Mutating a nanobody against an Imm30 family immunity protein

The target was an Imm30 family immunity protein from Psychrobacillus, possibly a single domain of it. Its binding site lay mostly on helices and mixed hydrophobic side chains with polar and charged ones.

The target sequence was: MNVRSELKKIYSNRLLQSPTEVSEFEKALDNLINLGKTSIITELCMVFDDDTERYEVMFGLVHGIEHLYKESIEEGVYLIALAVPSIIDRAREWMEVLHFRILNHEQVRSIYANELTK

The binder, a nanobody (VHH), started as: QVQLQESGGGTVQPGGSLKLSCSAAPERTFDIFLMGWFRQAPGQEREFVAGIGWSGGRTYYADSVKGRFTISRDNAMNAVYLQMNSVKAEDTAVYYCAALALDRGSGRVRLVLYWGQGTQVTVSS

A model of the two together, with the target as the first chain:
Amino acid sequence: MNVRSELKKIYSNRLLQSPTEVSEFEKALDNLINLGKTSIITELCMVFDDDTERYEVMFGLVHGIEHLYKESIEEGVYLIALAVPSIIDRAREWMEVLHFRILNHEQVRSIYANELTK
Amino acid sequence: QVQLQESGGGTVQPGGSLKLSCSAAPERTFDIFLMGWFRQAPGQEREFVAGIGWSGGRTYYADSVKGRFTISRDNAMNAVYLQMNSVKAEDTAVYYCAALALDRGSGRVRLVLYWGQGTQVTVSS
């Protein structure tokens, strides 16, 4: 599997405007999450878009990112923080969702606060 | 940098109400992303209470305060508020305003977390 190709595919389908886009998005997401690599989290964050038409399907990306960072919470939340400046204008609402889920999880919240003060 | 100033803390009876305020003074190159409230009781870790998105105004609450506390904002005043209703003894804590901001003044945009000094809320009969 080519990680770069799957990232392009999920990004290209991020607006979820048709059943084809939903199918391609979900297939690419499954492939990327099954790799189990925390290191791709920043690039996964680039896929978020506030113009997506299927918010419930895009929540799959939130859950996928959370699954990936369970393996290495410190690295995962650092990679999320790295993504925010480049994505915030396109995906502010999704970055809010992700961040408030971090803030509502005691263990992850503490680690994230420490990463931001470094 | 972003300066945060809390006010409104004090003593309140169980079942009563109290409103906390936080004013933000961001330097020109700082862009507020999120604001919120945390609290810390003696011997405990600082815990999330409520948050608000600065652009869209979406609100988030810890389960322990949902239905009793309301966060709101006034973007013109750069202020966020926490309306505390039906307060309980376990709400006793130092309440901290927090801001998550984008520093756009460096060569690289970065995310920075700022805290206020805290304001004491005491729930006692």

All structures and binding effects described here came from computation rather than measurement. Residues are numbered sequentially along each chain, without an antibody numbering scheme.

At the start, the binder's first recognition loop, CDR1, lay against target I88, M95, E96, H99 and F100. CDR2 reached target R92, E96 and F100, while CDR3 covered a stretch that included target V84, P85, A113 and L116. The framework also touched the site. Each candidate was made from, and compared with, the best design so far, called the reference. Mutated positions always belong to the binder.

The first candidate changed R to K at position 110 in CDR3, where the arginine had no steady contact with the target. Relative to the reference, it was predicted to bind about the same. The lysine only grazed target P85 and K118, so exchanging positive side chains here probably altered little. It was not kept.

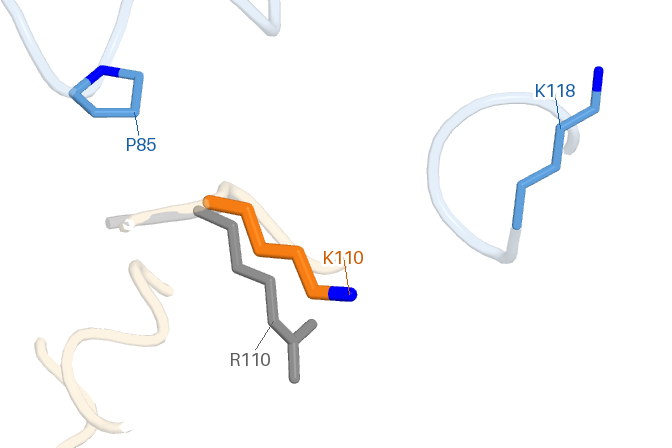
R to K at position 110 is shown with target P85 and K118, with the old side chain in gray, the new one in orange and target residues in blue. These views use one predicted model apiece and draw its polar contacts as dashes; the text counts only contacts that most of the models share.

Next came V to T at position 109, a CDR3 residue resting against target P85. In a word, the predicted effect was neutral. Threonine, which has nearly the shape of valine, held the same contact, and its hydroxyl apparently added nothing. Valine stayed.

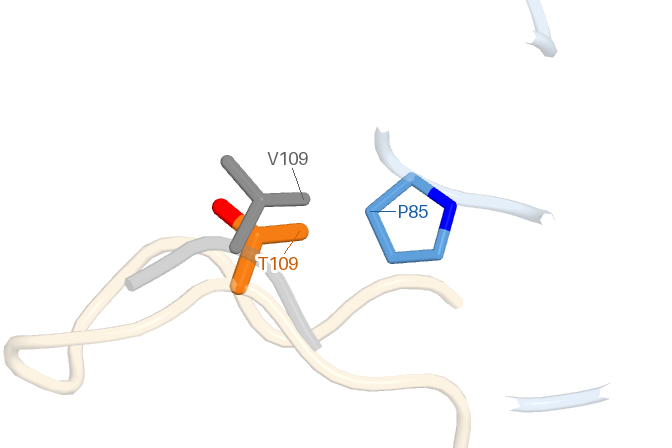
V to T at position 109 is shown with target P85.

In CDR2, W to Y at position 54 replaced a tryptophan that only brushed target E96. For this candidate, binding was expected to be on par with the reference's. Tyrosine brushed the same glutamate, suggesting that neither ring contributed much, and the reference was unchanged.

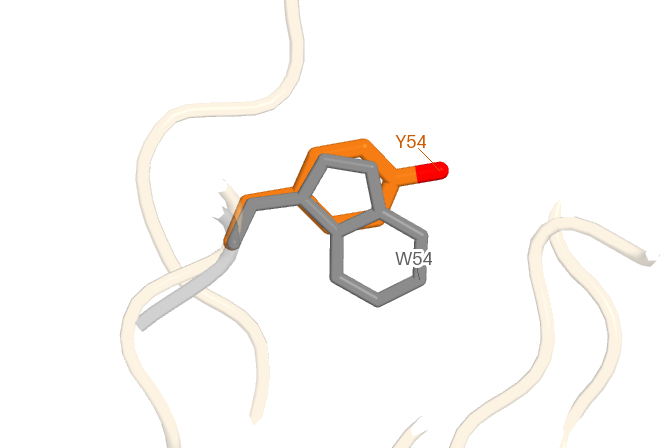
W to Y at position 54 is shown, with no target residue near enough to draw.

V to Y at position 109 put a much larger side chain in place of the valine on target P85. Built into the reference, the mutation roughly preserved predicted binding. The ring lay on that proline without finding another partner, so the position seemed to tolerate bulk without profiting from it. Tyrosine was not adopted.

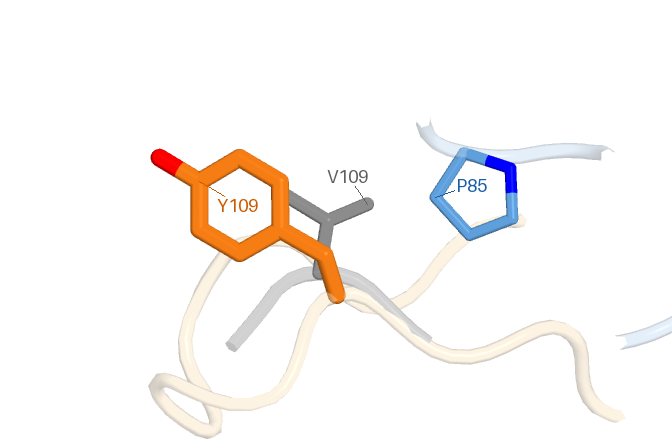
V to Y at position 109 is shown with target P85.

The next candidate combined L to K at position 34, S to W at position 55 and R to I at position 104, one in each CDR. The leucine had contacted target E96 and F100, the serine had touched target R92, and the arginine had skimmed target I88. Together, the mutations greatly weakened the predicted association and were discarded. No reliable binding arrangement emerged, so there were no new contacts to interpret. A charge in place of a packed leucine was a plausible cause, but no single mutation could be blamed.

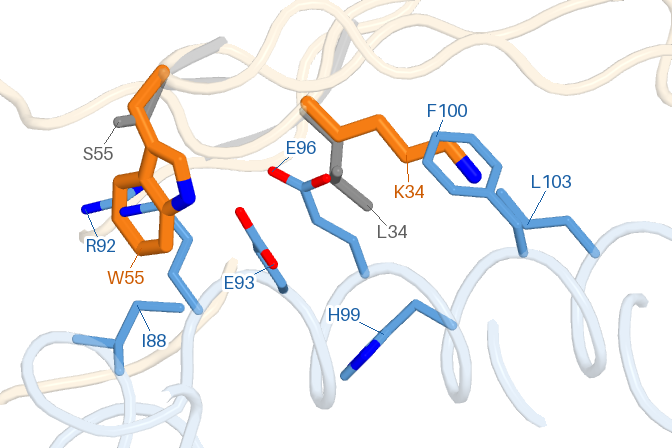
S to W at position 55 and L to K at position 34 are overlaid on the earlier design's pose, near target R92, E96, H99 and F100.

L to K at position 34 was also combined with S to P at position 55 and R to Y at position 110. The leucine had rested on target E96 and F100 and the serine on target R92, while the arginine had no steady partner. This candidate was predicted to bind far worse than the reference and was dropped. It too could not be placed on the target with confidence. The shared lysine drew suspicion, although proline might also have distorted CDR2.

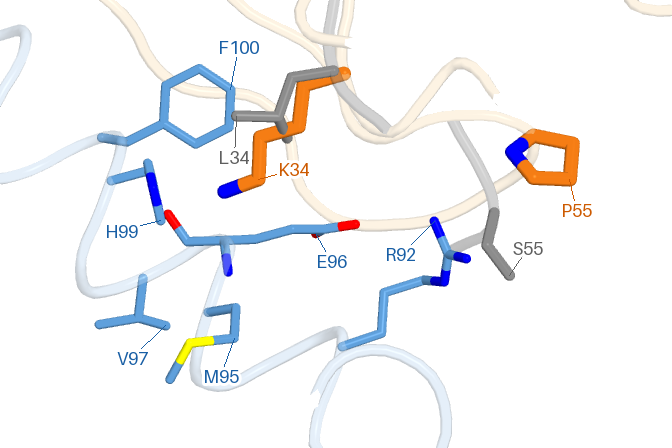
L to K at position 34 and S to P at position 55 are overlaid on the earlier design's pose, near target R92, E96, H99 and F100.

L to P at position 34 changed only the CDR1 leucine that lay against target E96 and F100. In brief, the prediction was far worse, and leucine stayed. The modelling settled on no dependable pose. Proline has less reach than leucine and restricts the backbone, so lost packing, a disturbed fold or both could have been responsible.

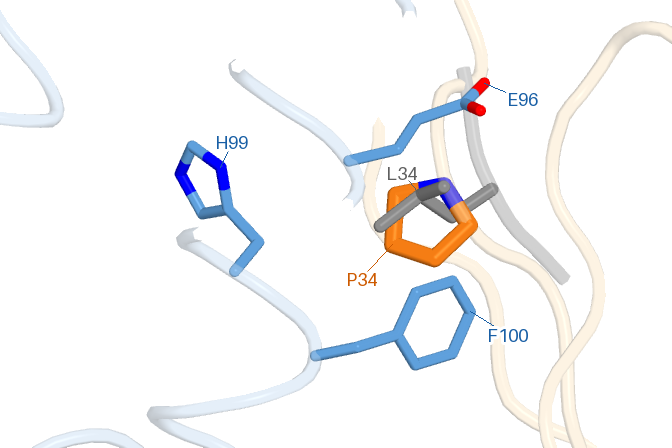
L to P at position 34 is shown with target E96, H99 and F100.

In CDR3, L to H at position 113 replaced a leucine that touched target A113. Binding was expected to be weaker than the reference's, and the mutation was set aside. Histidine leaned on target L116 instead of A113. Its polar ring was probably a poor match for this hydrophobic patch.

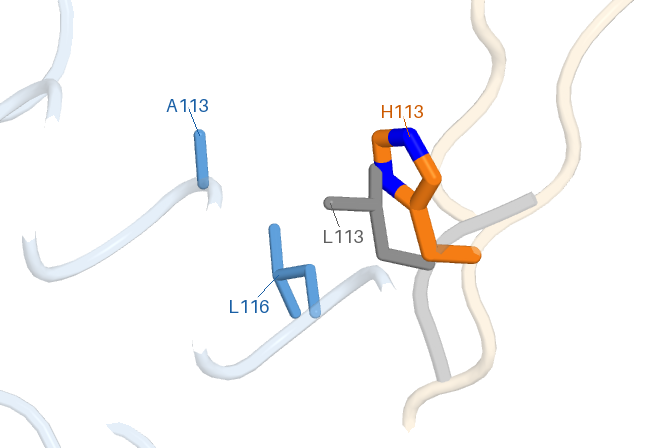
L to H at position 113 is shown with target A113 and L116.

G to Y at position 56 added a large side chain where a CDR2 glycine had made only glancing contact with target E96. Introduced into the reference, it left predicted binding about the same and was not kept. The tyrosine lay against target R92 and E93, and binder S55 gained a hydrogen bond to target R92. The contacts did not explain why no benefit followed.

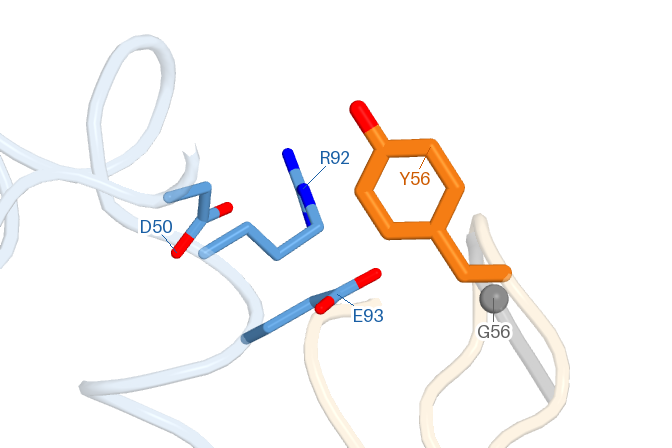
G to Y at position 56 is shown with target D50, R92 and E93.

L to F at position 113 again replaced the leucine beside target A113. This strengthened the predicted association, and the candidate became the reference. Phenylalanine spanned target L103, A113 and L116, and its backbone formed a hydrogen bond with that of target L116. Elsewhere, binder E45 no longer sat close to the similarly charged target E106. Given the histidine result, the patch seemed to favor a large nonpolar surface rather than just any ring.

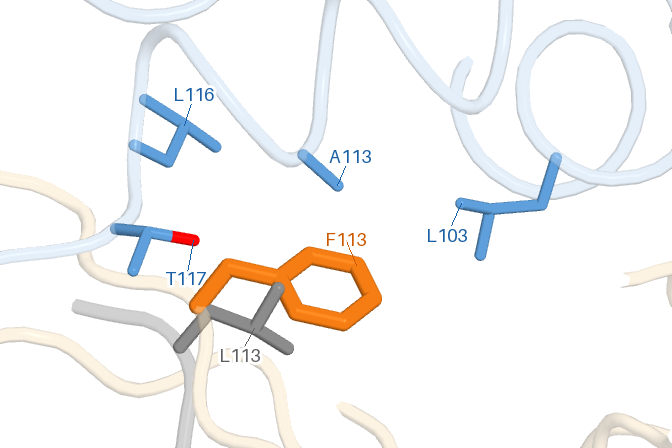
L to F at position 113 is shown with target L103, A113, L116 and T117.

With binder F113 in place, the next candidate carried L to Y at position 34, S to T at position 55 and L to I at position 111. In this reference, position 34 touched target F100, position 55 touched target R92, and position 111 sat among target A81, V84, H99 and L116. The candidate was predicted to bind far worse and was rejected. Isoleucine kept the same neighbors and threonine added a hydrogen bond to target R92, but tyrosine shifted to target L103, and binder F33 lost target M95 and E96. New contacts, including a salt bridge from binder R104 to target D89, did not compensate. The bulky tyrosine may have unsettled CDR1, though it was not tested alone.

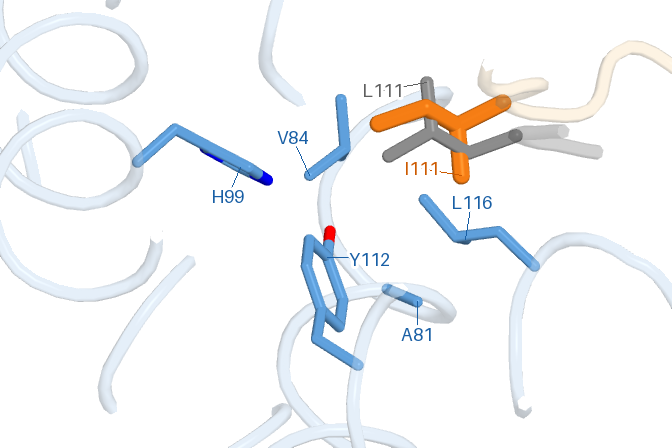
L to I at position 111 is shown with target A81, V84, H99, Y112 and L116.

V to L at position 109 lengthened the side chain on target P85. The computed outcome, in a word, was neutral, and valine remained. Like threonine and tyrosine, leucine simply rested on the proline, which suggested an undemanding contact.

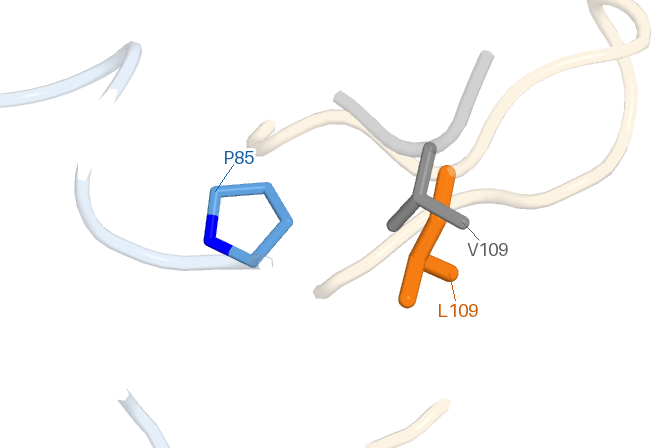
V to L at position 109 is shown with target P85.

R to K at position 110 was then tried in the current reference, whose arginine just grazed target P85. Expected binding was level with the reference's, so arginine stayed. Lysine made the same faint contact, and binder Y60 picked up target V97 with no evident benefit.

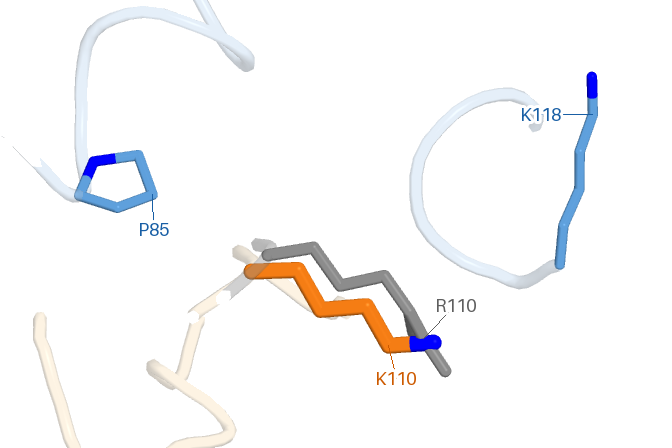
R to K at position 110 is shown with target P85 and K118.

In CDR2, R to N at position 58 replaced an arginine that only skimmed target E93, E96 and V97. Engineered into the reference, the mutation tightened predicted binding and was carried forward. Asparagine settled against target E96, hydrogen bonding to it through both side chain and backbone, and also bonded to the backbone of target E93. Binder S55 gained a hydrogen bond to target R92, as did the backbone of binder G56 to target E96, although some packing was lost. Arginine might have looked like the natural partner for glutamates, but the shorter amide probably let the loop fit more closely.

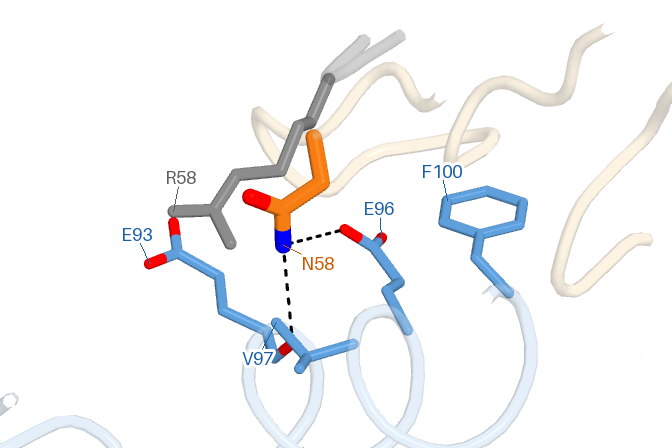
R to N at position 58 is shown with target E93, E96, V97 and F100.

F to L at position 113 restored the starting residue, removing the ring that lay across target L103, A113 and L116. This weakened the modelled association, so phenylalanine was retained. Leucine still touched target A113 and L116 but lost target L103 and the backbone hydrogen bond, and some CDR2 hydrogen bonds disappeared too. The result supported the idea that phenylalanine's reach mattered.

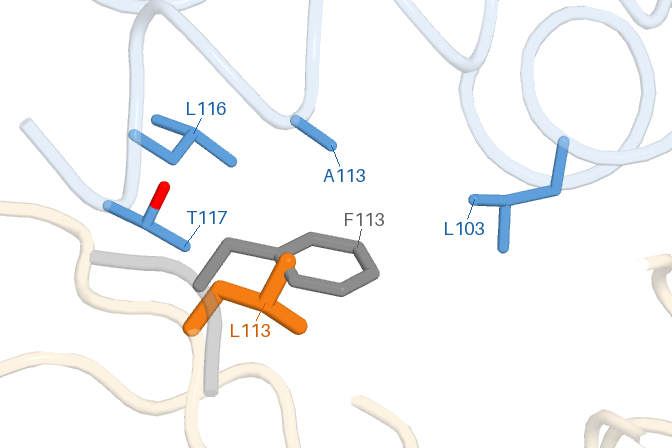
F to L at position 113 is shown with target L103, A113, L116 and T117.

Another candidate combined G to N at position 51, G to S at position 56 and L to M at position 111. Binder G51 had brushed target F100, the backbone of binder G56 had bonded to target E96, and binder L111 had contacted target A81, V84 and L116. The candidate was predicted to bind better and became the reference. Asparagine formed a hydrogen bond to target N104, serine added a side-chain hydrogen bond to target E96, and methionine reached target H99 while keeping the leucine's partners. The backbone of binder I32 also bonded to target R92, while binder F38 and F48 left target L103. Filling glycine positions with small polar groups plausibly helped, but this comparison could not divide the credit.

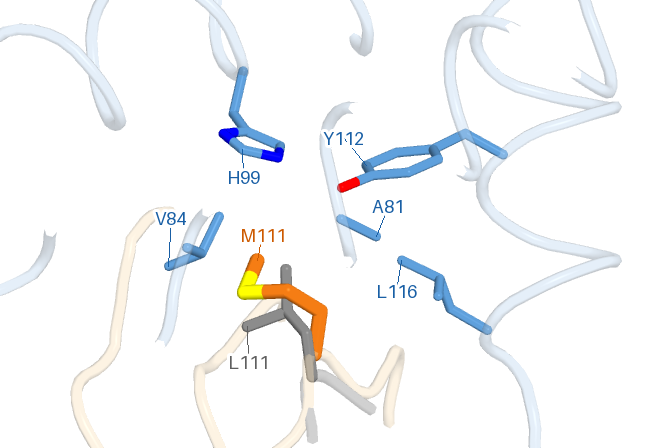
L to M at position 111 is shown with target A81, V84, H99, Y112 and L116.

In CDR3, L to I at position 102 altered a leucine nestled against target V84, P85 and I88. Put briefly, predicted binding was far worse, and leucine was kept. Isoleucine held only target I88, and binder F33, L34 and S55 each lost contacts as well. The salt bridge from binder R104 to target D89 reappeared without rescuing the candidate. Isoleucine is the same size as leucine but branches nearer the backbone, so shape was the likely problem.

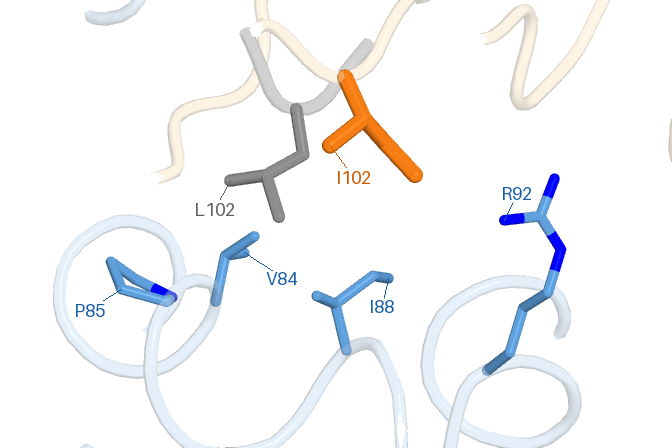
L to I at position 102 is shown with target V84, P85, I88 and R92.

S to G at position 56 removed a serine that bonded to target E96 through its backbone and hydroxyl. Binding was expected to be far weaker than the reference's, and serine stayed. Glycine only grazed target R92 and E96, and binder I32, F33 and L34 lost contacts while the framework gained some. This single reversal showed that the predictions depended on serine in this background, probably because its hold on target E96 helped seat CDR1 as well as CDR2.

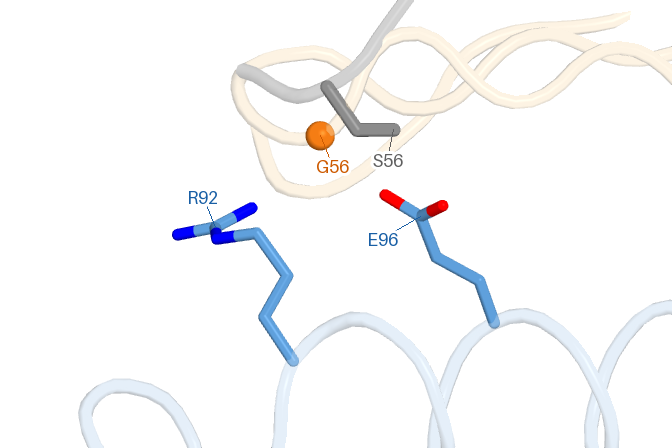
S to G at position 56 is shown with target R92 and E96, with the old binder laid onto the new pose.

The best design overall carried G to N at position 51, G to S at position 56, R to N at position 58, L to M at position 111 and L to F at position 113. It was predicted to bind far better than the start, with a confidently modelled interface.

Its sequence was: QVQLQESGGGTVQPGGSLKLSCSAAPERTFDIFLMGWFRQAPGQEREFVANIGWSSGNTYYADSVKGRFTISRDNAMNAVYLQMNSVKAEDTAVYYCAALALDRGSGRVRMVFYWGQGTQVTVSS

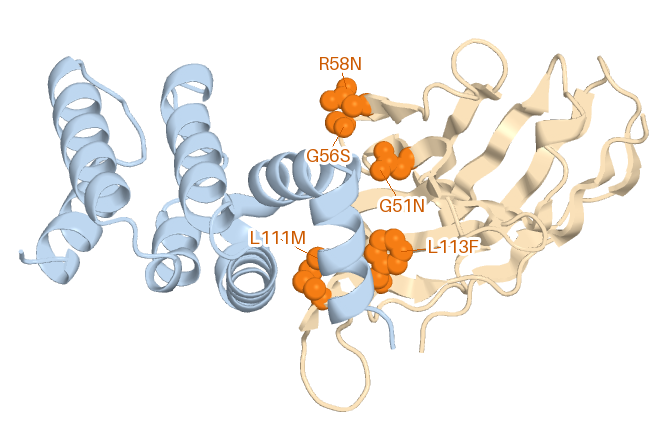
The whole final complex is shown with the target in pale blue, the binder in pale orange and the side chains that differ from the start as orange spheres.

Taken together, the predictions favored well-fitted hydrophobic side chains in CDR1 and CDR3. Binder L34 lay on target H99, F100 and L103, beside binder F33, which packed broadly but was never varied. Position 102 favored leucine's shape against target V84, P85 and I88, and position 113 favored phenylalanine across target L103, A113 and L116.

In CDR2, the predictions favored small polar residues near target E96, notably serine at position 56 and asparagine at position 58, although the latter ended up against target F100 without its earlier hydrogen bonds. Binder N51 and M111 fitted the final interface, but their separate contributions remained unknown. The substitutions tried at positions 54, 109 and 110 made little difference.

The predictions argued against proline at position 34 and, less certainly, lysine or tyrosine there. They also disfavored isoleucine at position 102, histidine or a return to leucine at position 113, and a return to glycine at position 56.